User: The target is a type II toxin-antitoxin system RelE/ParE family toxin from Haliscomenobacteraceae.

Target sequence: MPTRHILITPAAQAGLTQARDYLNERRDGLGDEFINDFLDVVNPLLSFPDLYPPVRGKIRRGIVNRFRYIFTYIVQDDAIVIARVIHGRTNTEYY

Starting antibody Fv, numbered sequentially along each chain: VH: EVQLVESGGGLVQPGGSLRLSCAASGFTLSNYFMSWVRQAPGKGLEWVSVIINEDFIFYADSVKGRFTISRHNSKNTLYLQMNSLRAEDTAVYYCARLVLGFDVWGQGTTVTVSS VL: DIVMTQSPSFLSASVGDRVTITCRASQGLKSYHLAWYQQKPGKAPKLLIYAASKLQSGVPSRFSGSGSGTEFTLTISSLQPEDFATYYCQQVKKWPSLTFGQGTKLEIK

In silico complex, binder last:
């Protein structure tokens, strides 16, 4: 069975960086905790790719619960592709 | 087939510097999380550093500020720059590929820090 | 950091014996957070078990893993001469600190 790996797309990378920087402004080190929690939630997908429910077609959605961020991903033959990382449904910024 | 080969170990004085290299073959290194793990003589395994990508890099507290992990994607090679070396950094240094554990390891390269 | 404690630290056994090694974590883990390694003298570690119970490719079926929460076990059902080695557990939950147990040395009786 081929070994799967995690691929973080440029869009997901930008979302992760924005979340980390935003959270670090609120408290030193908080953004780093978020990145750690994100890695904790995505790592199981290497064994359990269907762990989180589908939302549209092949796209699935997981939650980084403590921080109320969501991520979307797609399962490929040898990869879990993290497509987007965004703040939850209430992430409407007026600024 | 899938292989990691470390190099660059040697004898160095305290306070010195050394750069380790890890050449990957049989897979694209930049597709995987990559790590350094070390083992002091007669001791257990100690995680040193992991690179997720150039923006997300983590270190063990014992090496933070002194060691720098990096990679050169077109050379398919991982690096560990070790500065301000101390006697307690004496170990065999392994590079390893991280999936749900370290599924591929190099043979290791020995670093000895001694007067 | 999550502290991983193995027991026993040292084990003497005979070929054919059933051997069990325990790994305890200072915080609760899911099955997918736990890996086991075998290391022979002068060699790099080799992954045996990932996700607590899944055999890595090429690992003999006499090796098995189980557990959840804070207690995990590695079992060798019928010890072979090539199984005398040091065994390590590792947690892969708490990034970035991917800590190992202190090791269990398995020697021939």
């Amino acid at each position: 069975m081929p070994t799967r790996h995690i691929l973080i797309t440029p869009a997901a990378q930008a979302g992760l960086t924005q979340a980390r920087d935003y959270l670090n402004e609120r408290r030193d080190g908080l953004g780093d905790e978020f990145i750690n929690d994100f890695l904790d939630v995505v790592n199981p997908l290497l064994s359990f790719p269907d762990l989180y429910p589908p939302v549209r077609g092949k796209i699935r959605r997981g939650i980084v619960n403590r921080f109320r961020y969501i991520f979307t991903y797609i399962v490929q033959d040898d990869a879990i592709v993290i497509a987007r990382v965004i703040h939850g449904r209430t992430n409407t910024e007026y600024y | 087939e899938v292989q990691l080969v470390e190099s660059g170990g040697g004898l160095v004085q305290p306070g010195g510097s050394l750069r380790l290299s890890c050449a990957a073959s049989g897979f694209t290194l930049s597709n995987y999380f990559m790590s350094w793990v070390r083992q002091a003589p007669g001791k257990g395994l100690e995680w040193v550093s992991v690179i997720i990508n150039e923006d997300f890099i983590f270190y063990a507290d014992s090496v933070k500020g002194r060691f720098t992990i990096s990679r050169h994607n077109s050379k398919n090679t991982l690096y560990l720059q070790m500065n301000s070396l101390r006697a307690e950094d004496t170990a065999v240094y392994y590079c390893a590929r991280l999936v749900l554990g370290f599924d591929v390891w190099g043979q290791g390269t020995t670093v000895t820090v001694s007067s | 950091d999550i502290v991983m404690t193995q027991s026993p630290s040292f084990l003497s056994a005979s070929v054919g014996d059933r051997v069990t090694i325990t790994c305890r974590a200072s915080q609760g883990l899911k099955s997918y957070h736990l890996a086991w390694y075998q290391q022979k003298p002068g060699k790099a570690p080799k992954l045996l078990i990932y996700a607590a119970s899944k055999l890595q490719s090429g690992v003999p079926s006499r090796f098995s893993g189980s557990g959840s929460g804070t207690e995990f076990t590695l079992t060798i059902s019928s010890l072979q001469p090539e199984d005398f080695a040091t065994y390590y557990c590792q947690q892969v939950k708490k990034w970035p600190s991917l800590t190992f147990g202190q090791g269990t040395k398995l020697e021939i009786k």

Advisor: Every structure and outcome here comes from computational prediction, not from an assay.

User: Is heavy-chain Asn31Arg + Tyr32Ser + Asn53Tyr + Asp55Asn deleterious to binding?

Advisor: Yes, it is predicted to be severely deleterious. Originally, heavy-chain Asn31 and Tyr32 rest against target His5, while heavy-chain Asn53 and Asp55 hydrogen-bond to target Gln13. Disturbing both patches may be too much, but the mutant cannot be placed reliably, and no single substitution can be blamed. The starting design remains the baseline.

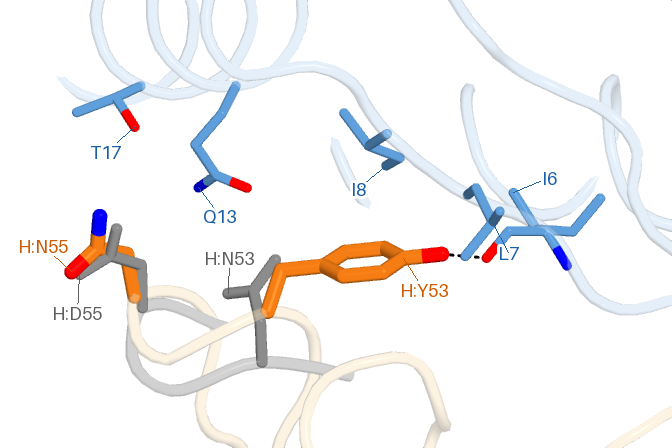
Heavy-chain Asn53Tyr + Asp55Asn near target Ile8, Gln13 and Thr17, with old side chains gray, new ones orange and target residues blue. In every panel, a dashed line is a polar contact in that particular model; the description keeps to bonds found in a majority of the models.

User: Would heavy-chain Asn31Arg + Tyr32Phe + Val99Ile + Leu100Phe help or hurt the interaction?

Advisor: It is predicted to hurt badly, so it is dropped. In the baseline, heavy-chain Val99 and Leu100 both lean on target Leu46. Larger side chains might crowd that patch, though there is no trustworthy mutant structure to confirm it.

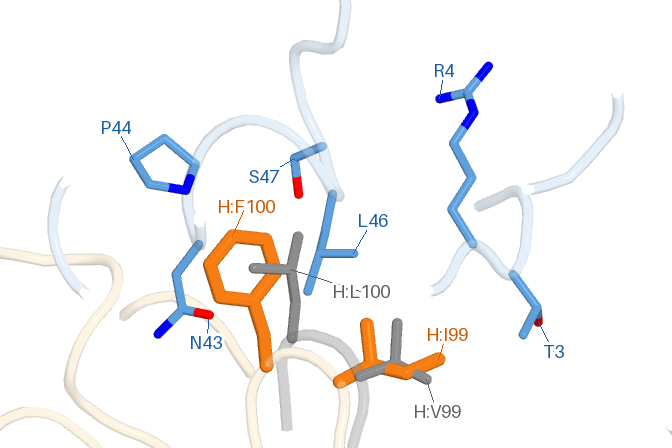
Heavy-chain Val99Ile + Leu100Phe near target Thr3, Asn43, Leu46 and Ser47.

User: True or false: heavy-chain Tyr32Phe + Leu100Gln with light-chain Ser31Asp + Tyr50Phe would outperform the baseline.

Advisor: True, it is predicted to bind better, and all four substitutions enter the baseline. Heavy-chain Gln100 keeps leucine's contact with target Leu46 and adds hydrogen bonds to target Ser47 and the Asn43 backbone. Heavy-chain Phe32 still meets target His5, light-chain position 31 still has no lasting contact, and light-chain position 50 still only grazes target Ser47. Glutamine's amide is a plausible source of the gain, but its effect is not isolated.

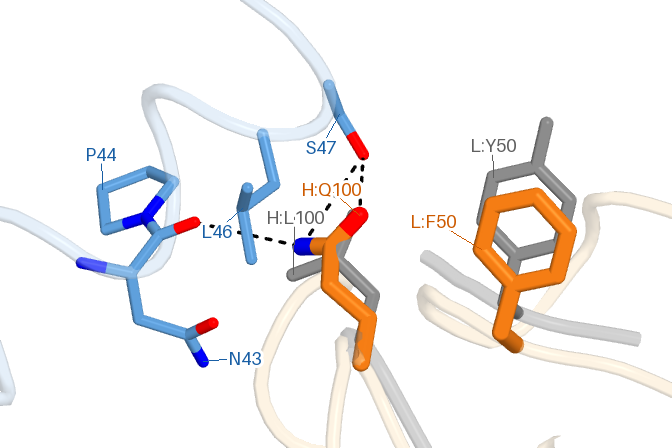
Heavy-chain Leu100Gln and light-chain Tyr50Phe near target Asn43, Leu46 and Ser47.

User: Would the heavy-chain Gln100Tyr mutant bind less well than the baseline?

Advisor: Yes, less well in the prediction. Both of glutamine's hydrogen bonds vanish, and tyrosine only brushes target Thr3, Leu46 and Ser47. A new contact between light-chain Tyr32 and target Phe48 does not compensate. The site seems to suit a flexible amide better than a bulky ring, and glutamine stays.

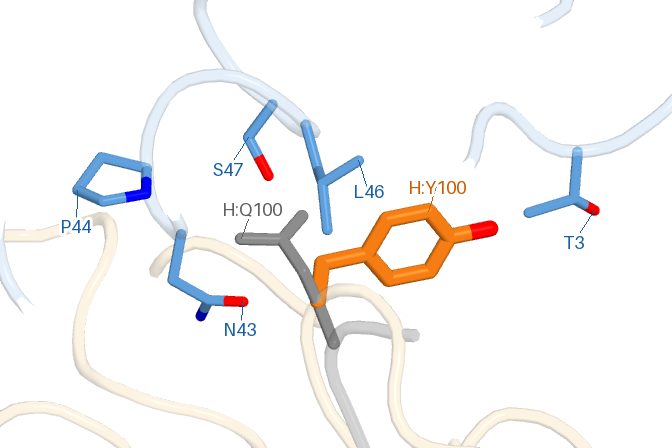
Heavy-chain Gln100Tyr near target Thr3, Asn43, Leu46 and Ser47.

User: Should I expect light-chain His33Asn to leave binding intact, or change it?

Advisor: It is expected to leave binding intact. Histidine and asparagine both hydrogen-bond to target Asp40, suggesting that either donor serves this carboxylate. The baseline keeps histidine.

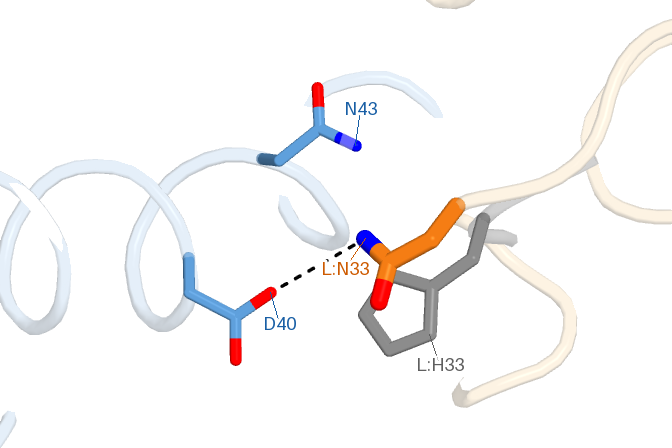
Light-chain His33Asn near target Asp40 and Asn43.

User: True or false: relative to the baseline, light-chain Phe50Ser would favor binding.

Advisor: False; predicted binding is essentially unaffected. This framework phenylalanine only skims target Ser47, and serine makes no stable contact, so there is apparently little to lose. Phenylalanine stays.

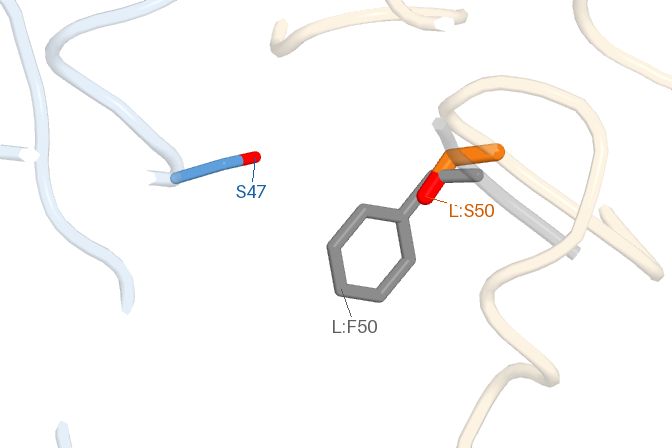
Light-chain Phe50Ser near target Ser47.

User: Is heavy-chain Phe33Ile + Asp55Gly + Gln100Asn with light-chain His33Asp deleterious to binding?

Advisor: Yes, the predicted loss is large, and the baseline stands. Heavy-chain Phe33 normally covers target Ile6 and Leu39, and the other three positions supply hydrogen bonds. Smaller side chains may fall short of their partners, and light-chain Asp33 could repel target Asp40. Without a dependable model of this complex, these remain guesses.

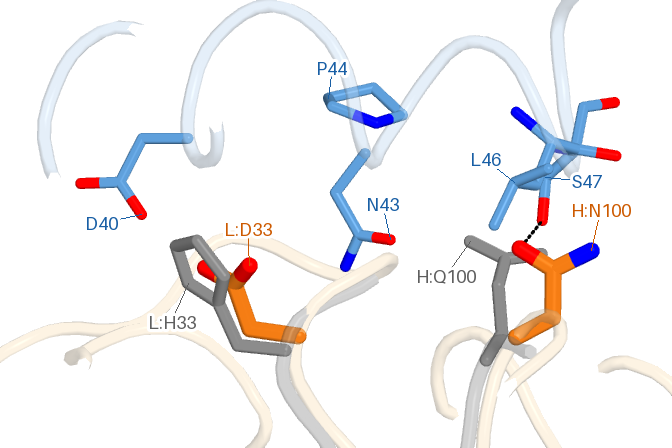
Heavy-chain Gln100Asn and light-chain His33Asp near target Asp40, Asn43 and Ser47.

User: Would heavy-chain Asn53Arg help or hurt the interaction?

Advisor: Neither, really, according to the prediction. Arginine preserves the hydrogen bond to target Gln13 and reaches target Ile8, touching it and bonding to its backbone. Other contacts form elsewhere, while heavy-chain Asn31 loses target His5. The added contacts bring no clear advantage, so asparagine stays.

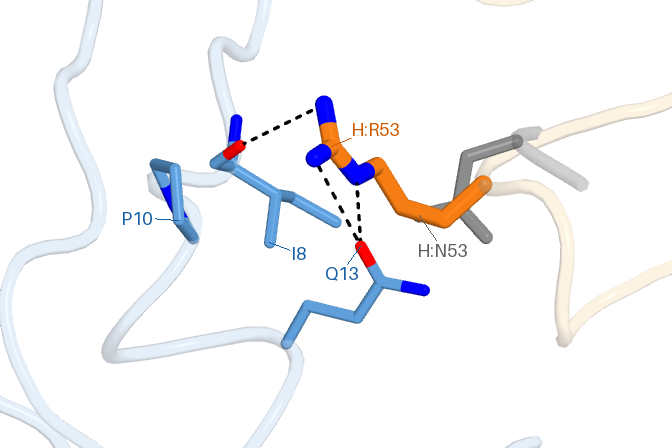
Heavy-chain Asn53Arg near target Ile8, Pro10 and Gln13.

User: True or false: the heavy-chain Phe56Tyr mutant would outperform the baseline.

Advisor: False, it is predicted to underperform. Both rings nestle among target Gln13, Leu16, Arg20 and Ile35. Tyrosine adds hydrogen bonds to target Gln13 and Thr17, but heavy-chain Phe33 loses contact with target Leu39. Accommodating the hydroxyl may cost more in desolvation and nearby packing than those bonds repay. Phenylalanine is retained.

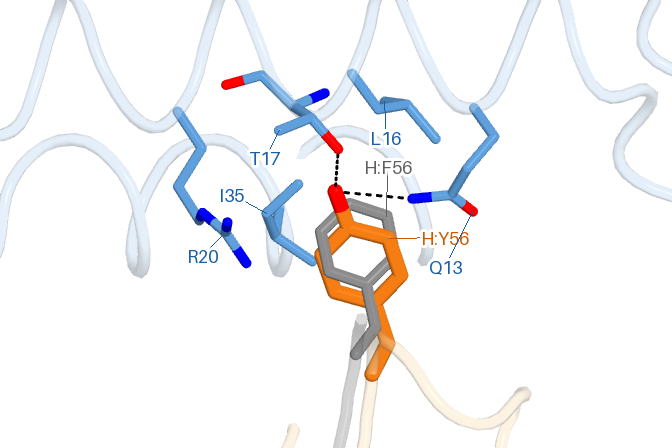
Heavy-chain Phe56Tyr among target Gln13, Leu16, Thr17, Arg20 and Ile35.

User: Would the heavy-chain Asp55Glu mutant bind less well than the baseline?

Advisor: No, it is predicted to bind better and becomes the baseline. Glutamate trades a hydrogen bond to target Gln13 for one to target Thr17, keeping the backbone hydrogen bond to target Arg20. The extra methylene may let the same charge reach a more convenient partner in this design.

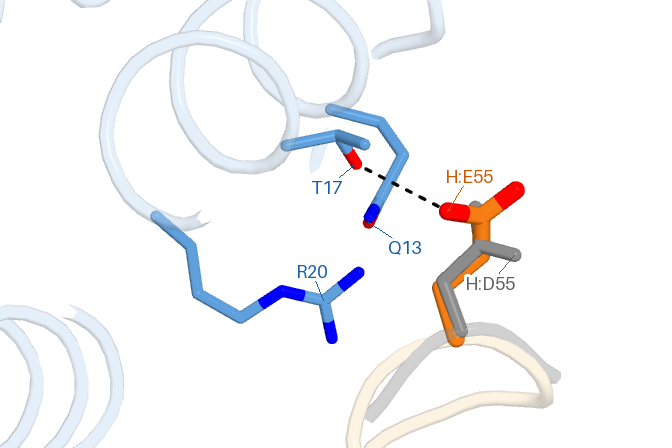
Heavy-chain Asp55Glu near target Gln13, Thr17 and Arg20.

User: Should I expect heavy-chain Phe56Met + Phe58Met with light-chain Tyr32Gly + Lys93Leu to leave binding intact, or change it?

Advisor: Expect a large change for the worse; none of these is kept. In the baseline, both heavy-chain rings press on target Ile35, light-chain Tyr32 lies against target Pro44, and light-chain Lys93 just reaches target Asp40. Removing three aromatic rings probably strips away packing surface, although the mutant's placement is too uncertain to tell.

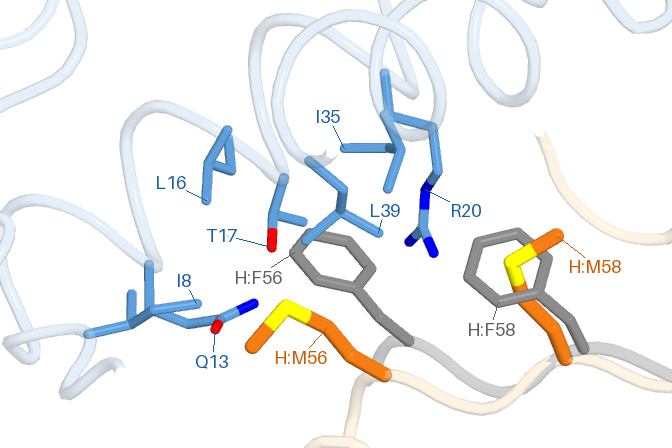
Heavy-chain Phe56Met + Phe58Met, overlaid on the baseline's pose, near target Leu16, Arg20, Ile35 and Leu39.

User: True or false: heavy-chain Phe33Ile + Phe56Trp + Arg97Lys with light-chain Phe50Tyr would favor binding.

Advisor: False; it is predicted to disfavor binding strongly and is discarded. Heavy-chain Arg97 and light-chain Phe50 have only marginal contacts, whereas heavy-chain Phe33 and Phe56 cover hydrophobic target residues, including Ile6, Leu16 and Leu39. Reshaping those two is the likelier cause, but no reliable bound structure emerges to check this.

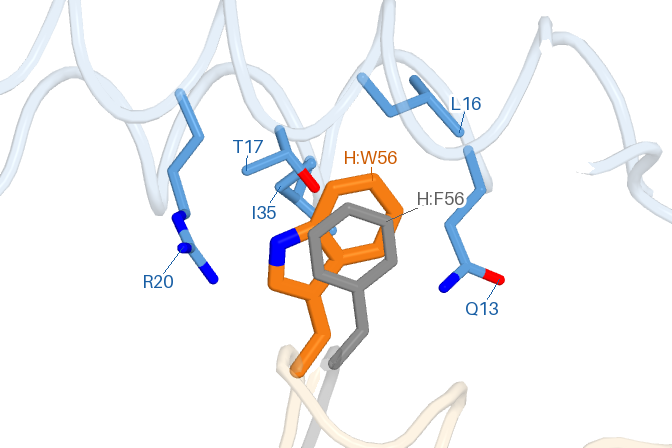
Heavy-chain Phe56Trp near target Gln13, Leu16, Arg20 and Ile35.

User: Is light-chain Pro96Leu deleterious to binding?

Advisor: No; it is predicted to be advantageous and joins the baseline. Proline has no persistent target contact, while leucine lies against target Asp32 and Asn36. Backbone hydrogen bonds also appear from light-chain Lys93 to target Asn36 and from heavy-chain Val99 to target Asn43, and light-chain His33 settles against target Asp40. Leucine probably fills unused space along the helix, and removing proline may let the loop adjust.

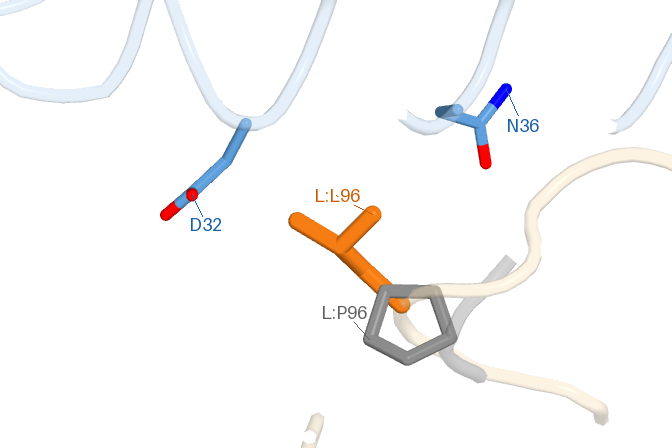
Light-chain Pro96Leu near target Asp32 and Asn36.

User: Would heavy-chain Glu55Asp now help or hurt?

Advisor: Neither, really: computed binding is about the same, and glutamate stays. Aspartate gives up the hydrogen bond to target Thr17 and a salt bridge that glutamate now makes with target Arg20, but regains target Gln13. Glutamate's earlier advantage therefore seems to depend on context, fading with light-chain Leu96 present. The contacts do not explain why.

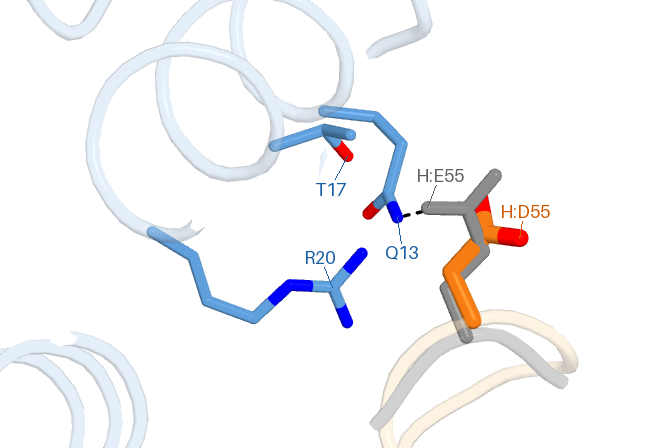
Heavy-chain Glu55Asp near target Gln13, Thr17 and Arg20.

User: True or false: light-chain His33Asn would outperform this baseline.

Advisor: False, the two are predicted to roughly tie, so histidine remains. Asparagine keeps the hydrogen bond to target Asp40 but loses histidine's packing there. A new salt bridge from light-chain Lys93 to that aspartate may offset the loss.

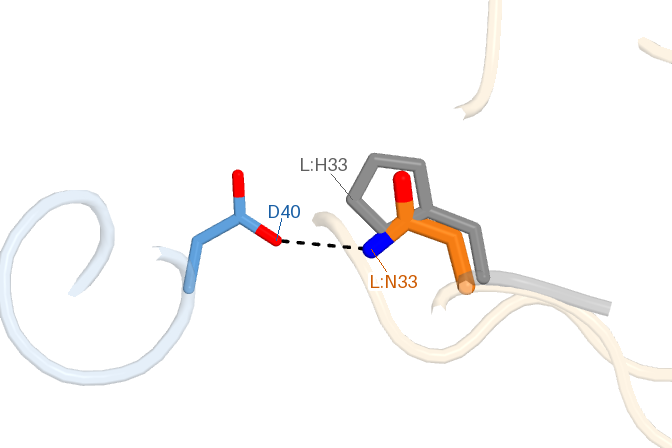
Light-chain His33Asn near target Asp40.

User: Which design comes out best overall?

Advisor: The one with heavy-chain Tyr32Phe + Asp55Glu + Leu100Gln and light-chain Ser31Asp + Tyr50Phe + Pro96Leu. It is predicted to bind far better than the starting design, with a confidently modelled interface.

Final sequence: VH: EVQLVESGGGLVQPGGSLRLSCAASGFTLSNFFMSWVRQAPGKGLEWVSVIINEEFIFYADSVKGRFTISRHNSKNTLYLQMNSLRAEDTAVYYCARLVQGFDVWGQGTTVTVSS VL: DIVMTQSPSFLSASVGDRVTITCRASQGLKDYHLAWYQQKPGKAPKLLIFAASKLQSGVPSRFSGSGSGTEFTLTISSLQPEDFATYYCQQVKKWLSLTFGQGTKLEIK

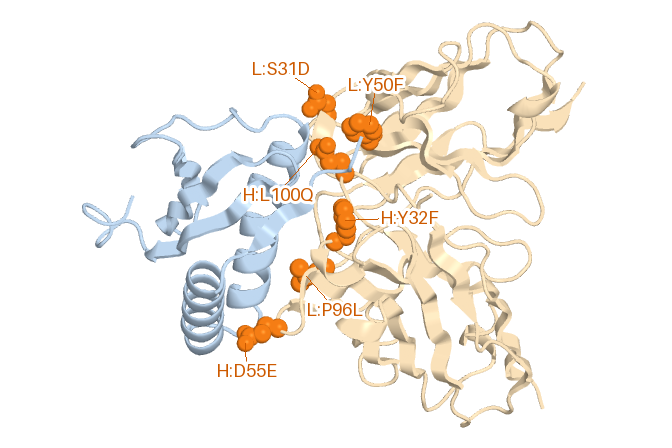
The whole final complex, with the target pale blue, the binder pale orange and side chains that differ from the start as orange spheres.

User: What does this target want from a binder?

Advisor: The predictions favor an aromatic core: heavy-chain Phe33 on target Ile6 and Leu39, heavy-chain Phe56 on target Leu16 and Ile35, heavy-chain Phe58 on target Ile35, and light-chain Trp95 on target Asn36 and Leu39. Only heavy-chain position 56 is probed alone, and there phenylalanine beats tyrosine.

Around that core, they favor glutamine at heavy-chain 100 for target Leu46 and Ser47, and leucine at light-chain 96 for target Asp32 and Asn36. Heavy-chain 55 takes an acidic residue near target Arg20, with glutamate matching or beating aspartate. Light-chain 33 accepts histidine or asparagine as a donor to target Asp40, and heavy-chain 53 and light-chain 50 also show some tolerance.

The predictions argue against tyrosine at heavy-chain 56 or 100 and against replacing several core rings together. Extra hydrogen bonds alone do not ensure better predicted binding, particularly when existing packing is lost.